Substitutions in a minibinder designed against Coxiella IscU

The starting design is a 68-residue helical minibinder that lays its second and third helices against the N-terminal region of Coxiella IscU, a scaffold protein for iron–sulfur cluster assembly. All structures and binding effects described here come from computation, and none has been measured.

Target sequence: MQYSKEVLHYFFENVHAGELDKDDPHVRYGEIATSTEGHLFRLYLRCQNDIITEAKFQAYGSVVATAACEYVCRWAEGKTFDEANHLDSDQIQKALNLSSLQVHAALLIERLWKKTLCF

Starting design: NKPTKKEVRELVEKVAKDFKPKQRPLAKELGYKFFEIMGNQDPYDPEVLQEKIDVLKAAVKVAEEEAN

Predicted structure:
Amino acid sequence: MQYSKEVLHYFFENVHAGELDKDDPHVRYGEIATSTEGHLFRLYLRCQNDIITEAKFQAYGSVVATAACEYVCRWAEGKTFDEANHLDSDQIQKALNLSSLQVHAALLIERLWKKTLCF
Amino acid sequence: NKPTKKEVRELVEKVAKDFKPKQRPLAKELGYKFFEIMGNQDPYDPEVLQEKIDVLKAAVKVAEEEAN
């Protein structure tokens, strides 16, 4: 099968779809767009006391990248910044049980993640 | 570029016909969820339609396995 159980779970049970107020000084915002496919992904992280307290995303792209956004949001809530800085595409690939043909989605969401944590 | 409610219904019904009769209610439910999640994509793009079919087939299979 082209899609793992994990991808399907995070895609269909996406409870972190939404947005936060990016003008809120406690909210970090990141976005990434692919010019060739016209895909767009946004990530919002509310942070208090060095802890990510709430995560939201908006995804306009592939099924796998959408599932990756939901996974990252679920994983990140409750994490300190030190813990959050260790997220990479390998963690995403393992959690979603991705095939080699789907690795580009994990790399894209890793890039979004790093942009959002940096400011 | 957003599809109308009628266009969404027609696509979900079209995709559901690829499923056995017992699976069609579940396939329709998942099809509406898929479209809600992916709703800003052109529903008539062949690549989007094929991805929708593939995802729904996989999701129905998983849901049936978990029910057993």

From the binder's second helix, Leu30, Lys33, Phe34, Ile37 and Met38 cover target Phe11 and Phe12, and Lys33 forms a salt bridge with target Glu13. The following loop reaches target Tyr60 and Gly61. Along the third helix, Glu51, Val55, Ala58, Ala59 and Val62 face target Tyr3, Lys5, Leu8, Phe12 and Val63. Each design is made from, and compared with, the best so far, called the reference. Residues belong to the binder unless assigned to the target.

The first design has leucine in place of Glu51 and glutamate in place of Lys61. Glu51 touches target Val63 and hydrogen-bonds to its backbone, while Lys61 has no steady contact. The pair is predicted to be deleterious. Leu51 meets target Tyr3 instead and cannot form the hydrogen bond, a possible cost in this setting; Glu61 makes no lasting contact.

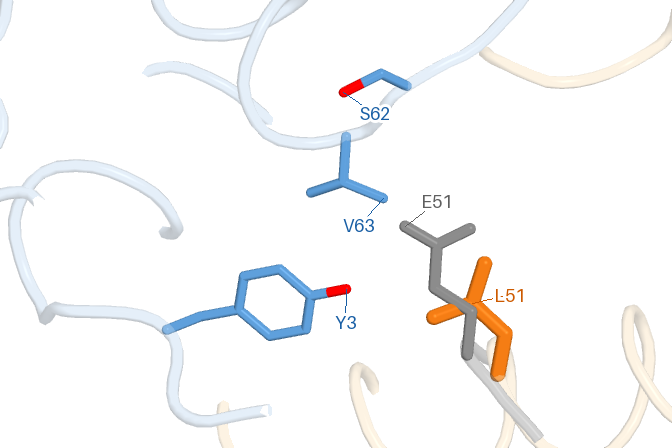
Leucine in place of Glu51 near target Tyr3, Ser62 and Val63, with the old side chain gray, the new one orange and target residues blue. Dashes in these pictures mark polar contacts in a single prediction; only those that persist from model to model count as bonds in the text.

Leucine in place of Glu51 is next tested alone, again removing the hydrogen-bond partner of target Val63. This design is less likely to bind, by the model. It has no reliable pose, but it shows that the leucine is unfavorable in the starting design even with Lys61 intact.

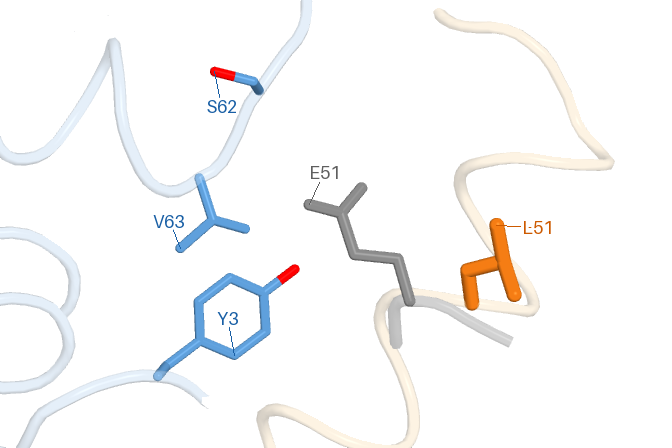
Leucine in place of Glu51, beside target Tyr3, Ser62 and Val63.

Glutamate in place of Asp18, a first-helix residue with no steady contact, is paired with aspartate in place of Ala58, which touches target Leu8. Together they are predicted to stabilize the complex greatly, and this design becomes the reference. Asp58 touches target Met1 and hydrogen-bonds to the backbone of target Gln2 and Tyr3, although Phe34 and Ala59 lose target Phe12. A carboxylate suits exposed backbone amides, and Glu18 stays off the interface, so anchoring of the target's N-terminus is a plausible explanation, though neither substitution is tested alone.

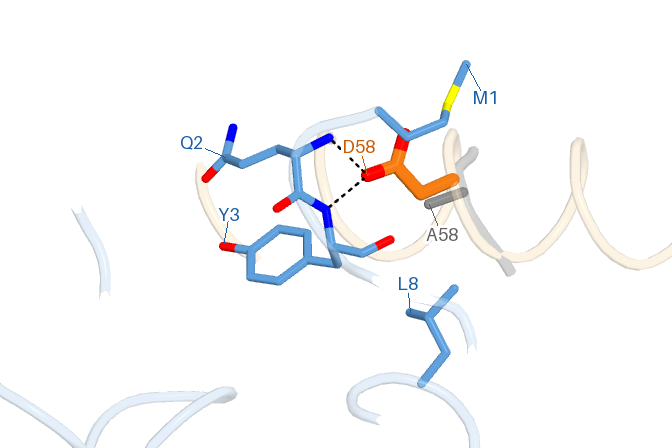
Aspartate in place of Ala58, with target Met1, Gln2, Tyr3 and Leu8.

The next design carries phenylalanine in place of Leu30, which rests against target Phe12, and aspartate in place of Val55, which sits among target Tyr3, Phe12 and Val63. The prediction is strongly deleterious. No dependable pose emerges. Burying a charge among nonpolar side chains is probably costly, and the larger ring may also crowd the interface.

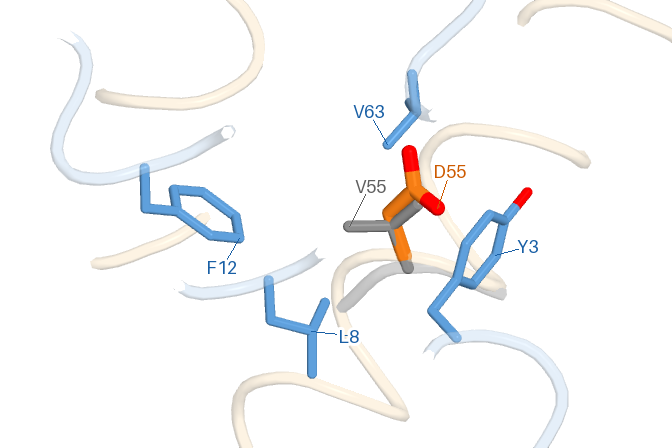
Aspartate in place of Val55, overlaid on the reference pose with target Tyr3, Leu8, Phe12 and Val63.

Valine in place of Asn40, the loop residue against target Tyr60, comes with glutamate in place of Val55 in the same nonpolar cluster. By the model, binding is far less likely. The binder cannot be placed with confidence. A longer acid seems no better suited to this site, although the loop substitution may share the blame.

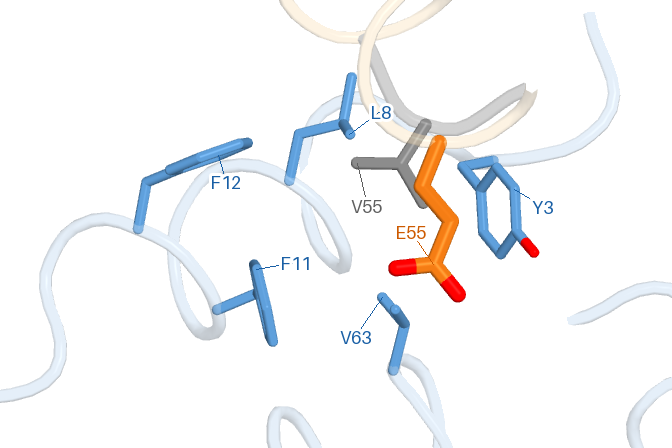
Glutamate in place of Val55, overlaid on the reference pose with target Tyr3, Phe11, Phe12 and Val63.

Leucine in place of Met38 alters a second-helix residue that touches target Phe11. The substitution is predicted to destabilize the complex. Leu38 keeps that contact and adds target Val63, and Phe34 regains target Phe12, but Gln41 loses its hydrogen bond to the backbone of target Gly61. A branched side chain may fit beside this target loop less easily than flexible methionine.

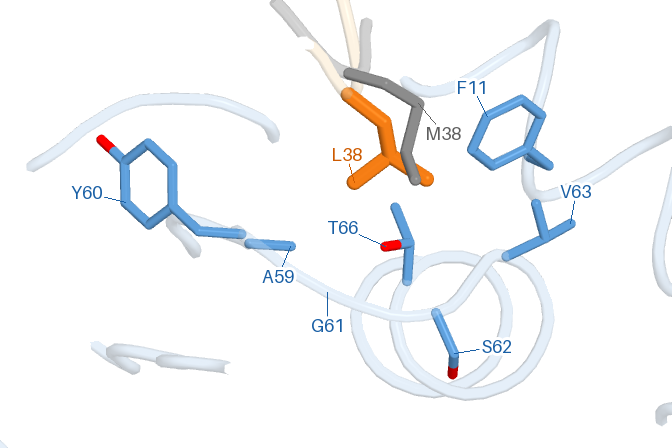
Leucine in place of Met38, among target Phe11, Gly61, Val63 and Thr66.

Asparagine in place of Ile37 is combined with glutamate in place of Lys61. Ile37 lies against target Phe11 and Phe12, and in this reference Lys61 touches target Met1. A large destabilization is predicted. Glu61 keeps its contact, but Asn37 holds neither ring, and Leu30 and Lys33 lose target Phe12. Phe34 and Ala59 pick up that ring and Asp58 gains target Leu8, evidently without compensating. A small polar amide is probably a poor cover for aromatic rings.

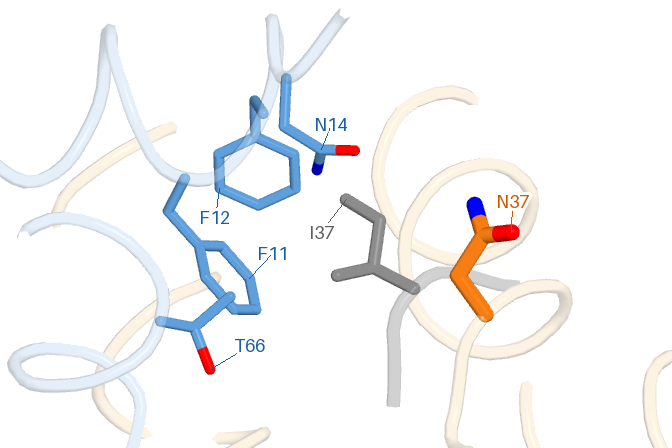
Asparagine in place of Ile37, near target Phe11, Phe12 and Asn14.

Another design puts tyrosine in place of Met38, next to target Phe11, and proline in place of Asp58, which holds the target's N-terminal backbone. It is much less likely to bind, by the model. Its pose is unresolved. Proline cannot make the carboxylate's hydrogen bonds and tends to disrupt helices, while tyrosine may be too bulky.

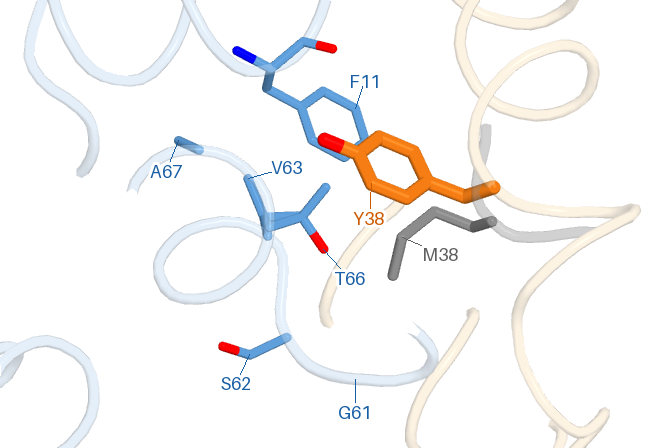
Tyrosine in place of Met38, overlaid on the reference pose with target Phe11, Gly61, Val63 and Thr66.

Valine in place of Met38 and phenylalanine in place of Asn40 change the residues touching target Phe11 and Tyr60, respectively. The combination is predicted to be highly deleterious. Val38 still reaches target Phe11, but Phe40 finds no steady partner, and Gln41 shifts its backbone hydrogen bond from target Gly61 to target Gly38. Leu30 loses target Phe12 as Phe34 and Ala59 gain it. The loop appears to settle differently, through either substitution or both.

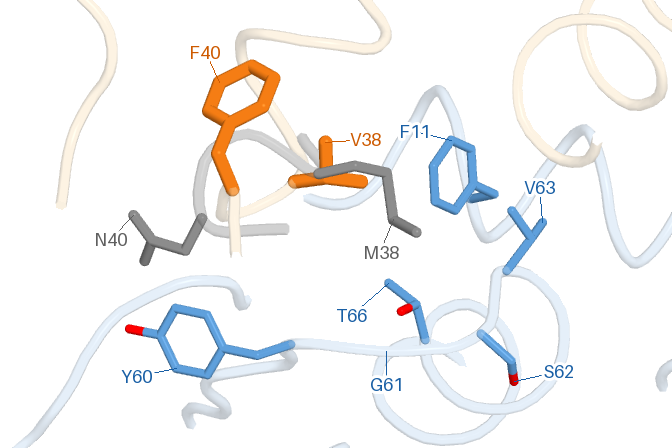
Valine in place of Met38 and phenylalanine in place of Asn40, with target Phe11, Tyr60, Gly61 and Val63.

Methionine in place of Ile37, over target Phe11 and Phe12, is joined by threonine in place of Asp58, the partner of target Met1, Gln2 and Tyr3. The complex is predicted to be severely destabilized. With no trustworthy pose, the cause is uncertain; threonine lacks the carboxylate, and methionine keeps the nonpolar character of isoleucine but not its shape.

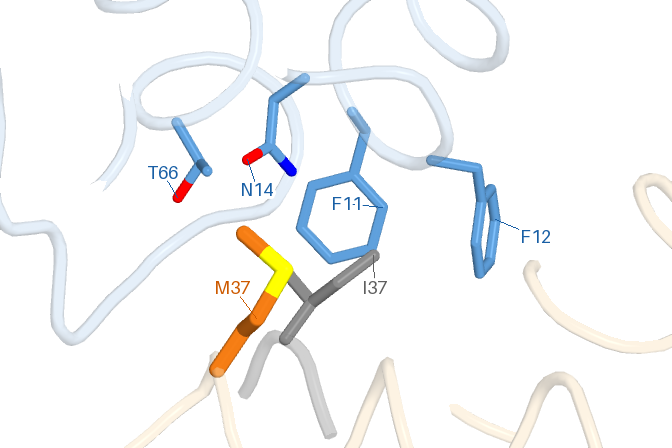
Methionine in place of Ile37, beside target Phe11, Phe12 and Asn14.

Leucine in place of Ile37 and glutamine in place of Val55 alter two residues that touch target Phe12, one from each interface helix. The model makes this design far less likely to bind. Again the placement is indeterminate. Glutamine is neutral, which suggests that polarity or size, and not only charge, matters at position 55, though the leucine may contribute.

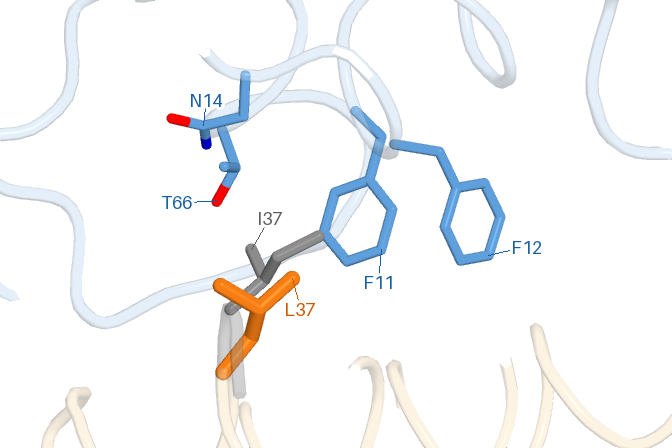
Leucine in place of Ile37, overlaid on the reference pose with target Phe11, Phe12 and Asn14.

Phenylalanine in place of Gln41 changes the loop residue that hydrogen-bonds to the backbone of target Gly61. This is predicted to be deleterious. Phe41 makes no steady contact, while Met38 now touches target Gly61 and Ala59 trades target Leu8 for Phe12. The ring apparently gives up a polar interaction and finds no surface to bury against.

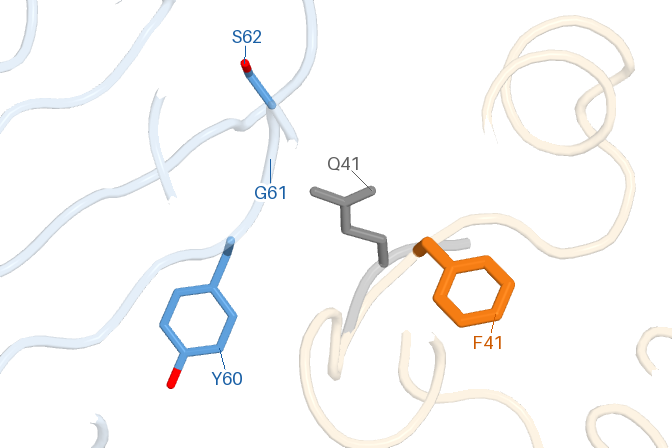
Phenylalanine in place of Gln41, near target Tyr60, Gly61 and Ser62.

A further design has asparagine in place of Phe34, which touches target Phe11 and Val63, and valine in place of Ile37, which touches target Phe11 and Phe12. Predicted stability of the complex falls sharply. No pose is well defined, but both substitutions remove nonpolar bulk and probably leave the target's rings poorly covered.

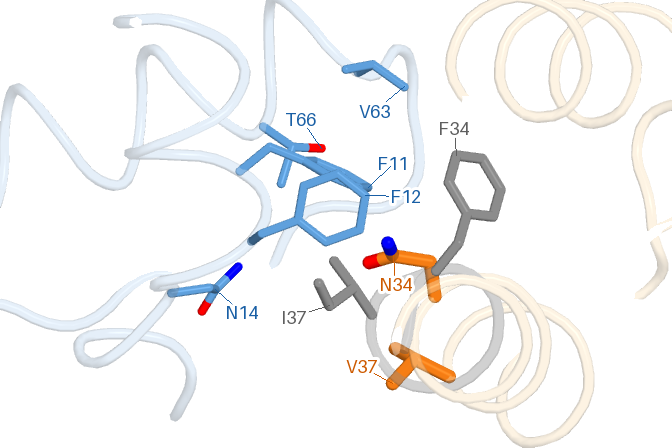
Asparagine in place of Phe34 and valine in place of Ile37, overlaid on the reference pose with target Phe11, Phe12 and Val63.

Methionine in place of Lys52 changes a third-helix residue with no steady target contact. The substitution is predicted to be beneficial and is carried into the new reference. Met52 also stays clear of the target. Elsewhere, Asp58 and Val62 gain target Leu8, Ala59 moves from target Leu8 to Phe12, and Phe34 loses target Val63. Any effect is presumably indirect, perhaps through the seating of the helix; the contacts do not settle it.

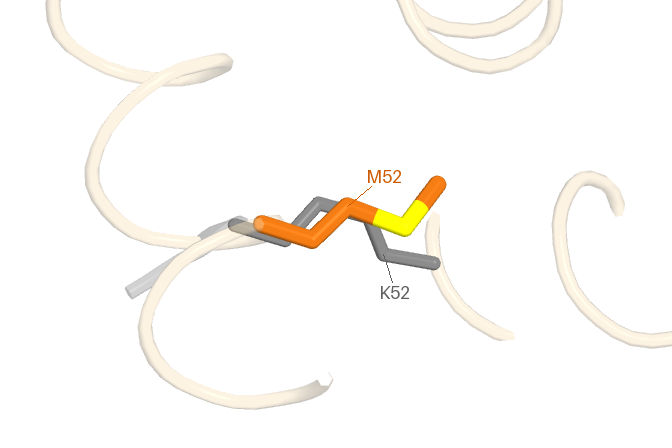
Methionine in place of Lys52, with no target residue close enough to be drawn.

Glutamine in place of Glu51 and threonine in place of Asp58 neutralize two acids. Glu51 here touches target Ser62 and Val63, hydrogen-bonding to the latter's backbone, and Asp58 touches target Met1, Tyr3 and Leu8 while bonding to the N-terminal backbone. The design is less likely to bind, by the model. Gln51 preserves its hydrogen bond, whereas Thr58 keeps only nonpolar contact with target Tyr3 and Leu8. Asp54 switches its hydrogen bond from target Gln2 to the backbone of target Met1, and Gln41 loses target Gly61. The missing bonds at position 58 are a likely contributor.

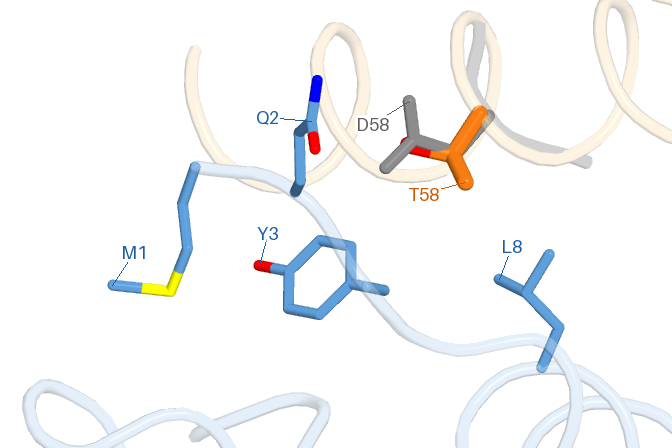
Threonine in place of Asp58, with target Met1, Gln2, Tyr3 and Leu8.

Phenylalanine in place of Val48, which has no steady contact, accompanies leucine in place of Glu51, the residue against target Ser62 and Val63. The pair is predicted to stabilize the complex, and both are kept. Phe48 makes no steady target contact, but Leu51, Phe34 and Met38 all meet target Val63, and Phe34 regains target Phe12. The hydrogen bonds from position 51, Gln41 and Asp54 are lost. Fuller nonpolar enclosure of target Val63 may outweigh them. Since leucine alone is unfavorable in the starting design, its effect seems to depend on Phe48, the substitutions carried forward, or both.

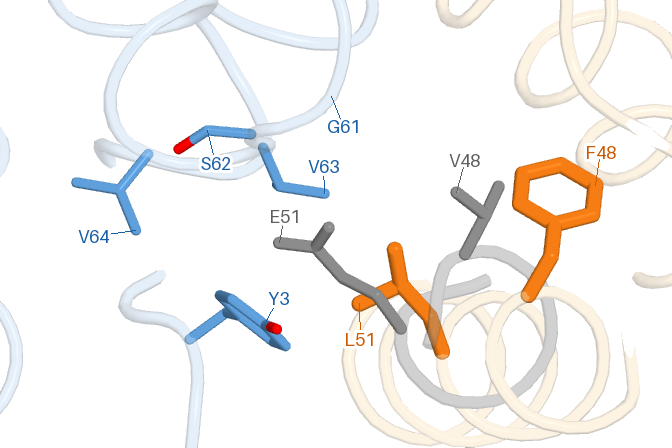
Phenylalanine in place of Val48 and leucine in place of Glu51, near target Tyr3, Gly61, Ser62 and Val63.

This last design is the best overall. It carries Glu18, Phe48, Leu51, Met52 and Asp58, has a confidently modelled interface, and is far more likely to bind than the starting design, by the model.

Final design: NKPTKKEVRELVEKVAKEFKPKQRPLAKELGYKFFEIMGNQDPYDPEFLQLMIDVLKDAVKVAEEEAN

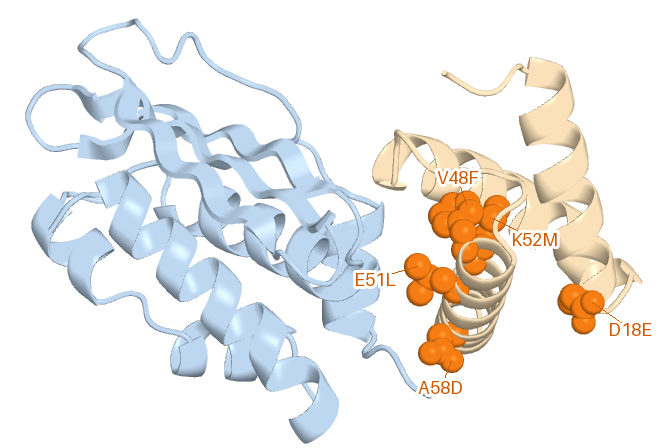
The final complex, with the target pale blue, the binder pale orange and the side chains that differ from the start as orange spheres.

The predictions favor a close-fitting nonpolar cover for target Phe11, Phe12 and Val63, supplied by Leu30, Phe34, Ile37, Met38, Val55 and Ala59, together with a carboxylate at position 58 for the backbone of target Gln2 and Tyr3. Position 51 can serve target Val63 with a hydrogen-bonding glutamate or, in the final setting with Phe48 and Met52, a leucine. The predictions disfavor polar residues at positions 34, 37 and 55, proline or threonine at 58, and aromatic rings at loop positions 40 and 41, though most of that evidence comes from paired substitutions. Even conservative changes call for caution, since every design that replaces Ile37 or Met38 is predicted to bind less well.